# Substitutions in a minibinder against a bacterial nucleotide pyrophosphohydrolase

The target was a bacterial nucleotide pyrophosphohydrolase, or possibly one domain of it. Its largely helical site ran from a proline and tryptophan patch, flanked by arginines, to a cluster of acidic side chains.

Target sequence: MPSANNQKELTRLLDTVARLRGDDGCPWDRRQTPASIKKYLLEETRELAEAIDSSAPEHIREEIGDLFFILTMLTTMYEEQGHFGIDEALAGITEKMVRRHPHVFAGTKTGTDQELRRQWEKIKAGEKANQTSTRTTSSQP

Starting binder sequence: DPTLRFYEELFERTLADADRLIDEAIALKRAVRRGGGGDPALVAAYRAVSDRFYRTLGDLLTLYQIIFALRRALAQ

The first helix of the 76-residue binder stretched from target P27 and W28, past Y40, to the carboxylates around E63. Its second helix lay against target C26, P27 and W28. All structures and outcomes here were predicted by computation, and none was measured. Each step altered the baseline, meaning the best design up to that point.

## Step 1: I26->V + R30->L

In the first helix, binder I26 rested on target Y40 and E43, while binder R30 formed a salt bridge with E43 close to target R46. The variant scored far below the baseline, and its placement on the target was uncertain. A shorter side chain at 26 and a lost charge at 30 may both have loosened the hold around E43.

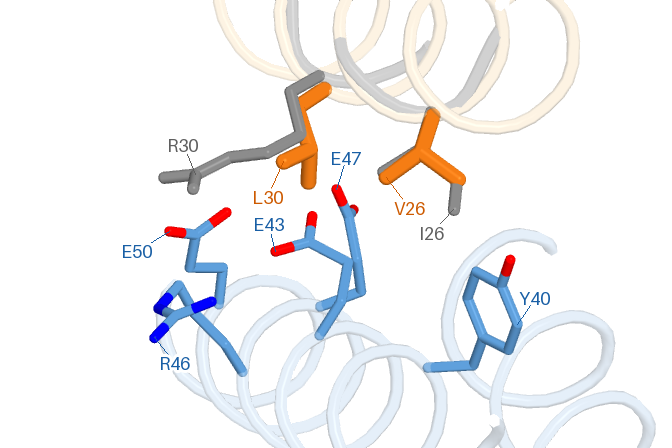
I26->V + R30->L laid onto the baseline pose near target Y40, E43 and R46, with old side chains gray, new ones orange and target residues blue. Here and below, any dashes link polar atoms that lie close in one sampled model; only those that persist from model to model count as bonds in the text.

## Step 2: L15->A + D19->L

Binder L15 lay against target W28 and R31, and binder D19, one turn along, hydrogen-bonded to W28. This pair scored far below the baseline, with no reliable model of the complex. Alanine offers little packing surface and a leucine side chain cannot hydrogen-bond, so either could have weakened the predicted grip on the tryptophan.

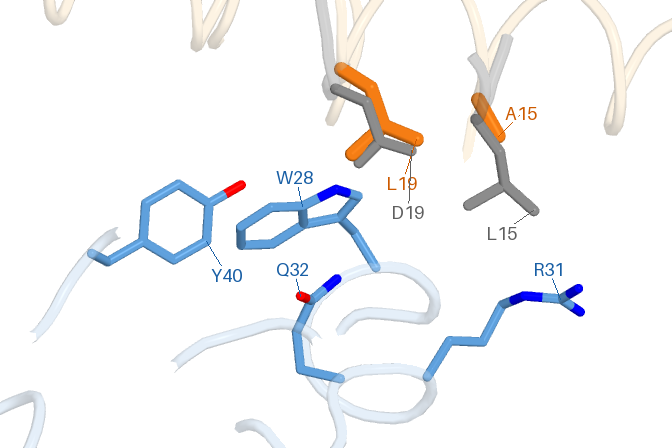
L15->A + D19->L overlaid on the baseline pose beside target W28 and R31.

## Step 3: L57->E

On the second helix, binder L57 covered target C26 and W28. Glutamate there scored below the baseline. No dependable binding mode emerged, probably because a carboxylate is costly to bury against such a nonpolar surface.

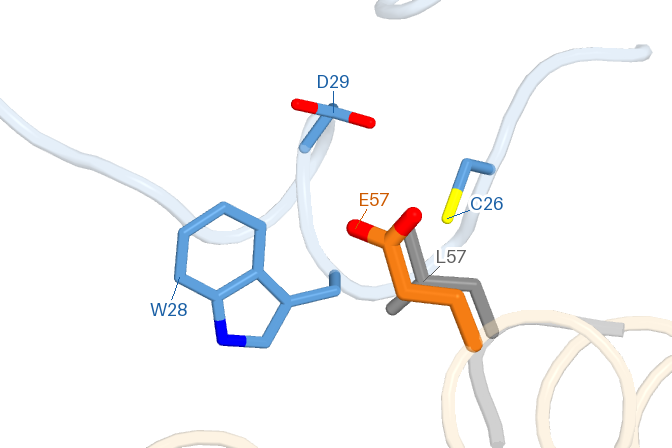
L57->E with target C26, W28 and D29.

## Step 4: L57->P

The same leucine over target C26 and W28 was next exchanged for proline. The result scored far below the baseline and could not be positioned reliably. Besides removing the leucine's packing, proline lacks a backbone amide hydrogen and may have distorted the helix.

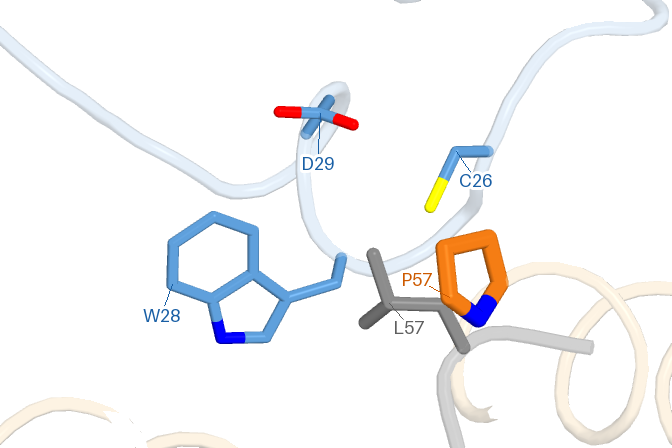
L57->P laid onto the baseline pose near target C26, W28 and D29.

## Step 5: Y64->E

Binder Y64, further along the second helix, touched target P27 and hydrogen-bonded to target R30. The substitution scored above the baseline and was carried forward. E64 kept the P27 contact and formed a salt bridge with target R30, while binder F11 gained packing against target R31. A charged partner probably suited the arginine better than a neutral hydroxyl had.

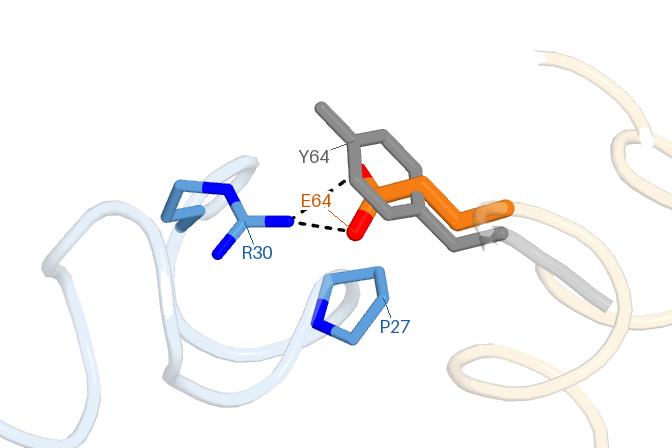
Y64->E with target P27 and R30.

## Step 6: R30->N + R33->N

Binder R30 paired with target E43 and lay against R46, while binder R33 rested on target H59 and bridged to E62 and E63. With two asparagines, the design scored below the baseline. N30 hydrogen-bonded to target E43 and E47, but N33 only grazed H59 and E63. Short neutral amides seemed an incomplete substitute for ion pairs, although the loss could not be assigned to one position.

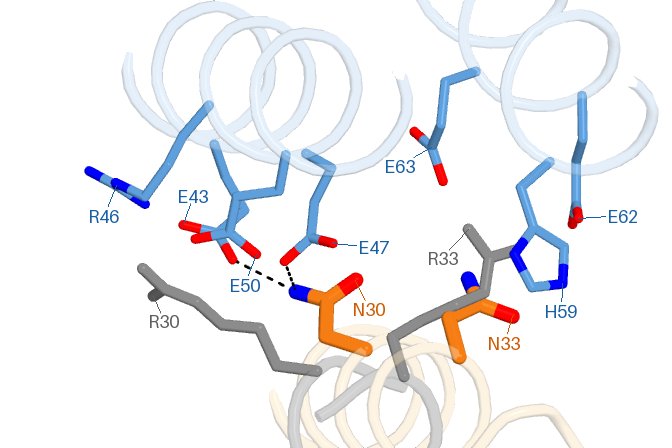
R30->N + R33->N among target E43, E47, H59, E62 and E63.

## Step 7: F53->V + E64->M

Binder F53 packed against target W28, and binder E64 engaged target P27 and R30. The variant scored far below the baseline, leaving no trustworthy bound structure. Valine probably covered less of the tryptophan, and methionine could not keep the salt bridge; either might have been responsible.

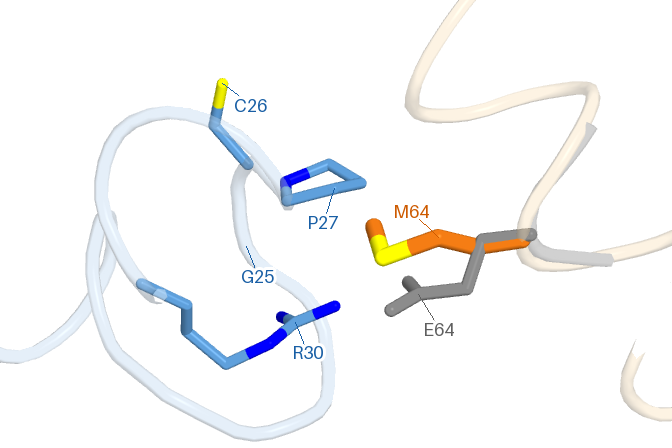
E64->M superimposed on the baseline pose near target P27 and R30.

## Step 8: R30->V + R33->M

Binder R30 and R33, which between them paired with target E43, E62 and E63, were replaced with nonpolar residues. This combination scored far below the baseline. Its contacts were uncertain, but leaving the target's carboxylates without even the hydrogen bonds that N30 had supplied may explain the steeper fall than in step 6.

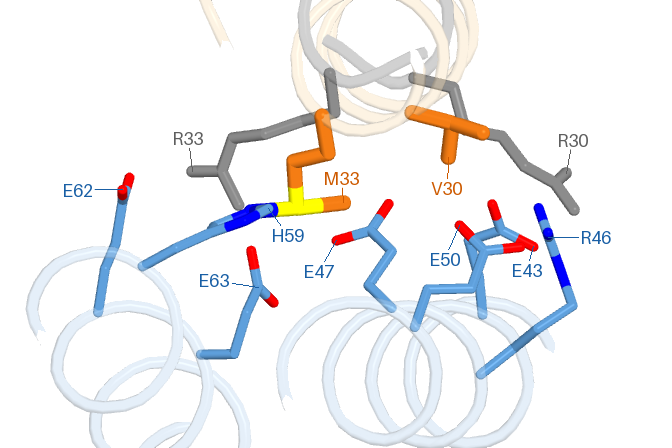
R30->V + R33->M with target E43, R46, H59, E62 and E63.

## Step 9: A18->L + K29->H

Binder A18 sat against target W28, and binder K29 made salt bridges with target E44, E62, E63 and D66. Together the substitutions scored far below the baseline and gave no settled complex. Leucine may have crowded the tryptophan, while histidine, shorter and mostly uncharged, was probably a poor stand-in for lysine among the acids.

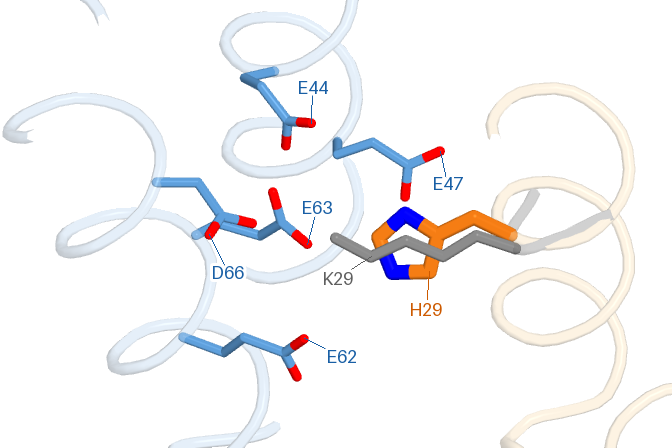
K29->H laid onto the baseline pose among target E44, E62, E63 and D66.

## Step 10: E12->Q + K29->E

Binder E12 formed an ion pair with target R31, and binder K29 pointed into the acidic cluster. Neutralizing one and reversing the other gave a design that scored far below the baseline. No credible placement was obtained. Repulsion between E29 and the target's carboxylates was a likely cause, with the lost R31 pairing a possible contributor.

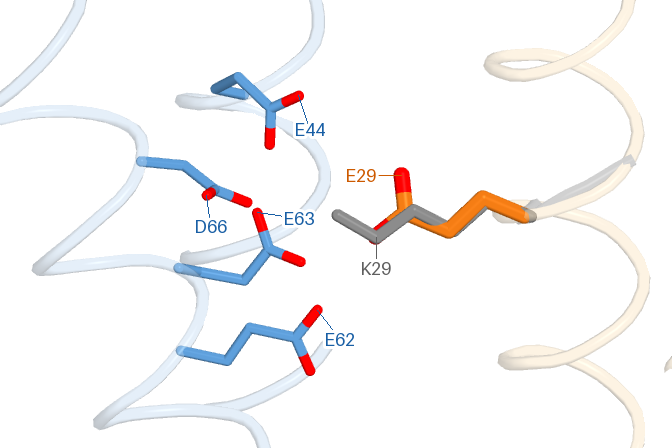
K29->E overlaid on the baseline pose with target E44, E62, E63 and D66.

## Step 11: R33->H + L61->Y

Binder R33 contacted target H59, E62 and E63, and binder L61 touched target P27. The variant scored about level with the baseline and was not kept. H33 packed against target H59 and hydrogen-bonded to it and E47, while Y61 lay over target G25 and P27. Binder R30 also reached E47, and binder E12 lost its salt bridge with target R31. These gains and losses may have cancelled.

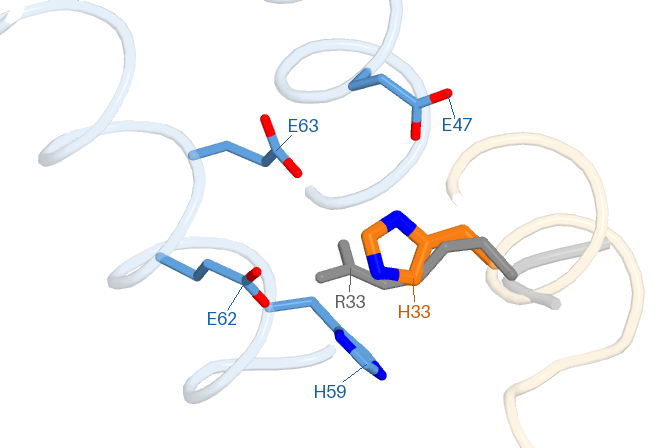
R33->H with target E47, H59, E62 and E63.

## Step 12: R30->D + E64->R

Two binder charges were reversed: R30, which paired with target E43, and E64, which paired with the target's own R30. The design scored far below the baseline, with no convincing bound arrangement. In the earlier pose, each new side chain would have faced a like charge, so repulsion at either end was plausible.

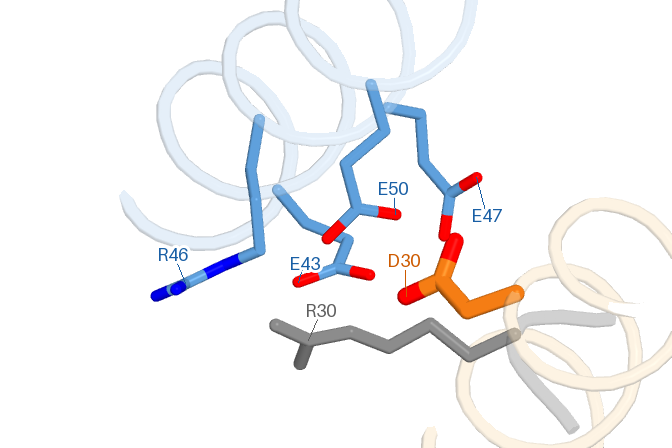
R30->D laid onto the baseline pose near target E43, R46, E47 and E50.

## Step 13: L15->F + F68->R

Binder L15 packed against target W28 and R31, whereas F68, late in the second helix, had no consistent target contact. This pair scored above the baseline, and both substitutions were retained. F15 kept the leucine's partners, and R68 hydrogen-bonded to the backbone of target D23 despite lying near the positive target R30. Binder F11 lost contact with target R31, as did binder A18 with W28. The gain could have come from the broader aromatic surface, the new bond to the loop, or both.

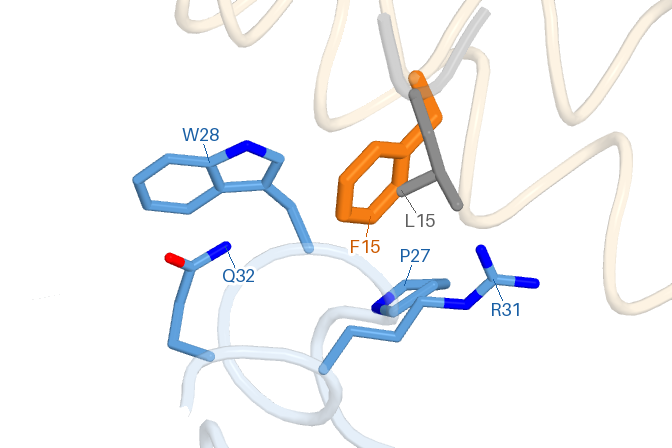
L15->F with target P27, W28, R31 and Q32.

## Step 14: D19->G + E64->I

Binder D19 supplied the hydrogen bond to target W28, and binder E64 the salt bridge to target R30. Their replacement scored far below the baseline and left the binding geometry unresolved. Neither new residue could reproduce those polar contacts, and glycine may also have destabilized the first helix.

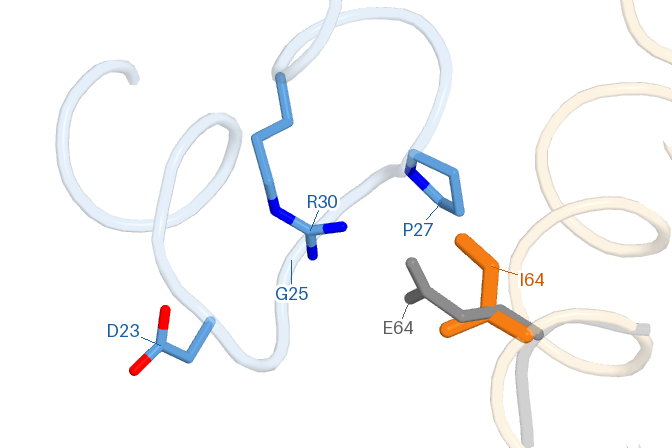
E64->I superimposed on the baseline pose near target D23, P27 and R30.

## Step 15: K29->L + E64->W

In this baseline, binder K29 bridged to target E44, E63 and D66, and binder E64 still met target P27 and R30. The hydrophobic pair scored far below the baseline. No reliable complex was predicted, plausibly because salt bridges had been removed at both ends of the interface.

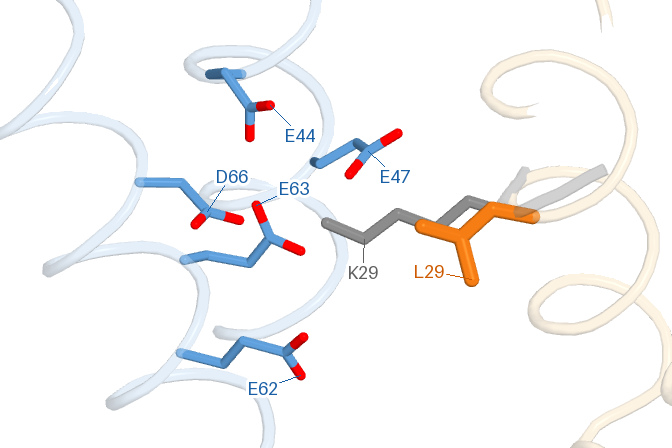
K29->L among target E44, E62, E63 and D66.

## Step 16: R33->D

Binder R33 now paired with target E47 and E63 and hydrogen-bonded to the E47 backbone. Aspartate scored about the same as the baseline, so arginine stayed. D33 only brushed target E47 and E50, while binder K29 gained contact with E47 and lost its bridge to D66. Position 33 apparently contributed little, perhaps because a short side chain could stay clear of the acids. This suggested that binder R30 mattered more in steps 6 and 8, although those used an earlier baseline.

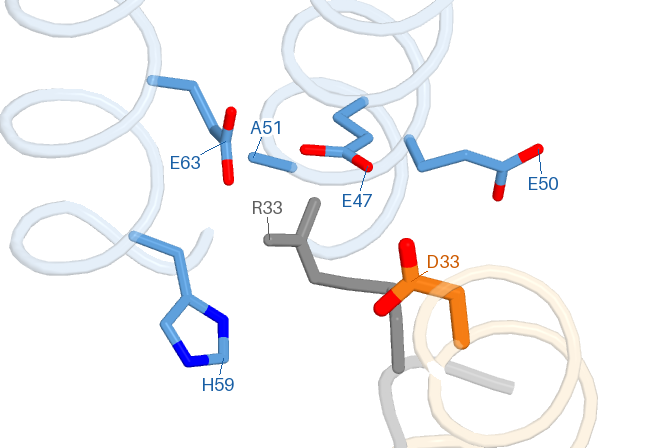
R33->D with target E47, E50, H59 and E63.

## Step 17: I26->M + L61->T

Binder I26 lay on target Y40 and E43, and binder L61 on target P27. The variant scored above the baseline and replaced it. M26 had the same partners as isoleucine, while T61 made only glancing contact with target G25, C26 and P27. Flexible methionine may have fitted better against Y40, but the contacts did not explain the gain, and neither substitution was tested alone.

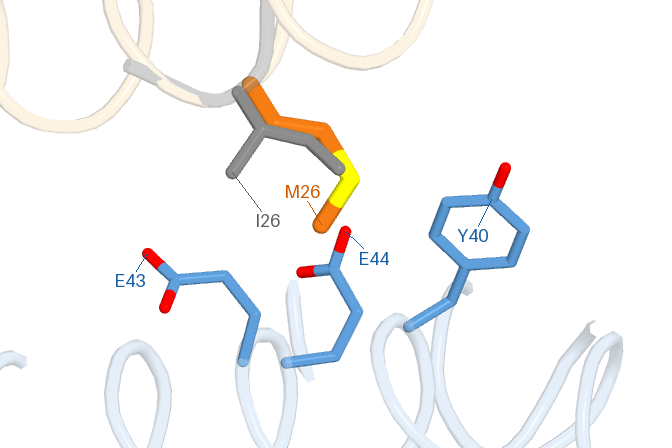
I26->M with target Y40, E43 and E44.

## Step 18: L60->Y + T61->L

Binder L60 packed against target W28, beside the lightly engaged binder T61. Changing both gave a variant that scored far below the baseline. Y60 contacted target P27 and W28 and hydrogen-bonded to R31, and L61 regained P27. However, binder F11 lost P27, and binder D19 traded its hydrogen bond with W28 for a salt bridge with target K39. Since earlier baselines had tolerated L61, the bulky tyrosine was the likelier source of disruption.

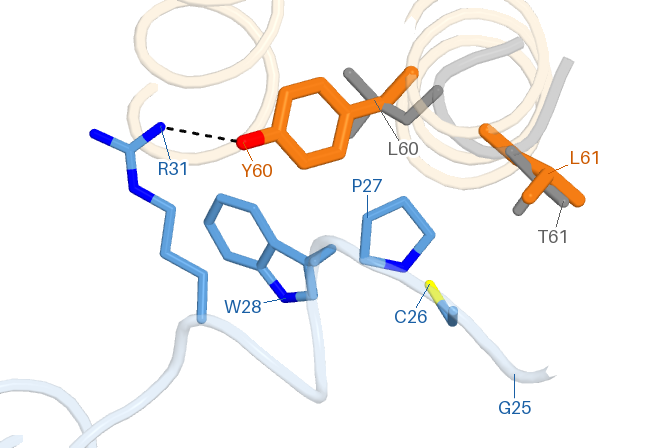
L60->Y + T61->L with target P27, W28 and R31.

## Step 19: K29->Y

Binder K29, the partner of target E44, E63 and D66, was changed on its own. Tyrosine scored below the baseline. It lay against target E47 and hydrogen-bonded to H59 and E63, but these neutral contacts apparently did not make up for the lysine's salt bridges.

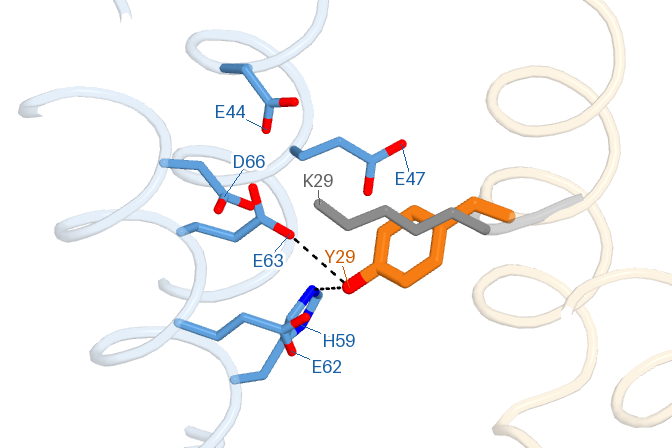
K29->Y among target E44, E47, H59, E63 and D66.

## The final design: L15->F + I26->M + L61->T + Y64->E + F68->R

The best design was the baseline set in step 17. It scored far above the start, and its interface was predicted with confidence.

Final binder sequence: DPTLRFYEELFERTFADADRLIDEAMALKRAVRRGGGGDPALVAAYRAVSDRFYRTLGDLTTLEQIIRALRRALAQ

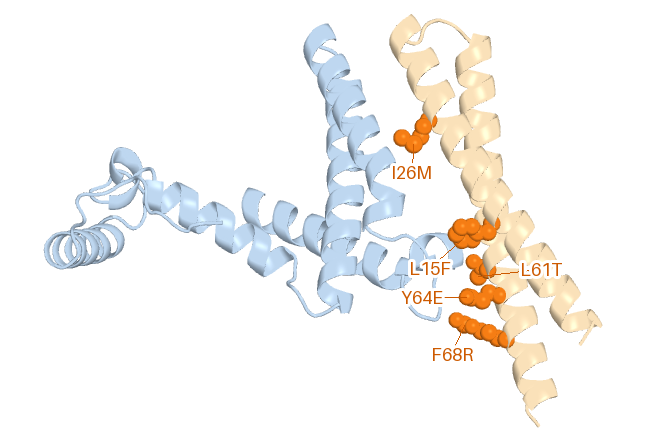
The whole final complex, with the target pale blue, the binder pale orange and side chains that differ from the start as orange spheres.

## What the target wanted from a binder

The predictions favored hydrophobic cover over target C26, P27 and W28, supplied by binder F11, F15, F53, L57 and L60, with D19 hydrogen-bonding to the tryptophan. Binder I22 and M26 continued the nonpolar surface over target Y40.

Around that core, they favored complementary charges. The clearest cases, each supported by a single substitution, were glutamate at binder position 64 against target R30 and lysine at binder position 29 among target E44, E63 and D66. Binder E12 and D23 paired with target R31 and K39, respectively, and binder R68 reached the backbone of target D23. Arginine also appeared preferable at binder position 30, although it was never changed alone and in the final model lay against target R46 without its E43 salt bridge. Binder positions 33 and 61 were more permissive.

The predictions argued against glutamate or proline at binder position 57, and against removing or reversing the charges at 29 and 64. On the less certain evidence of paired substitutions, they also disfavored disturbing the fit around target W28, whether by shrinking binder residues 15 or 53, enlarging 18 or 60, or giving up the hydrogen bond from D19.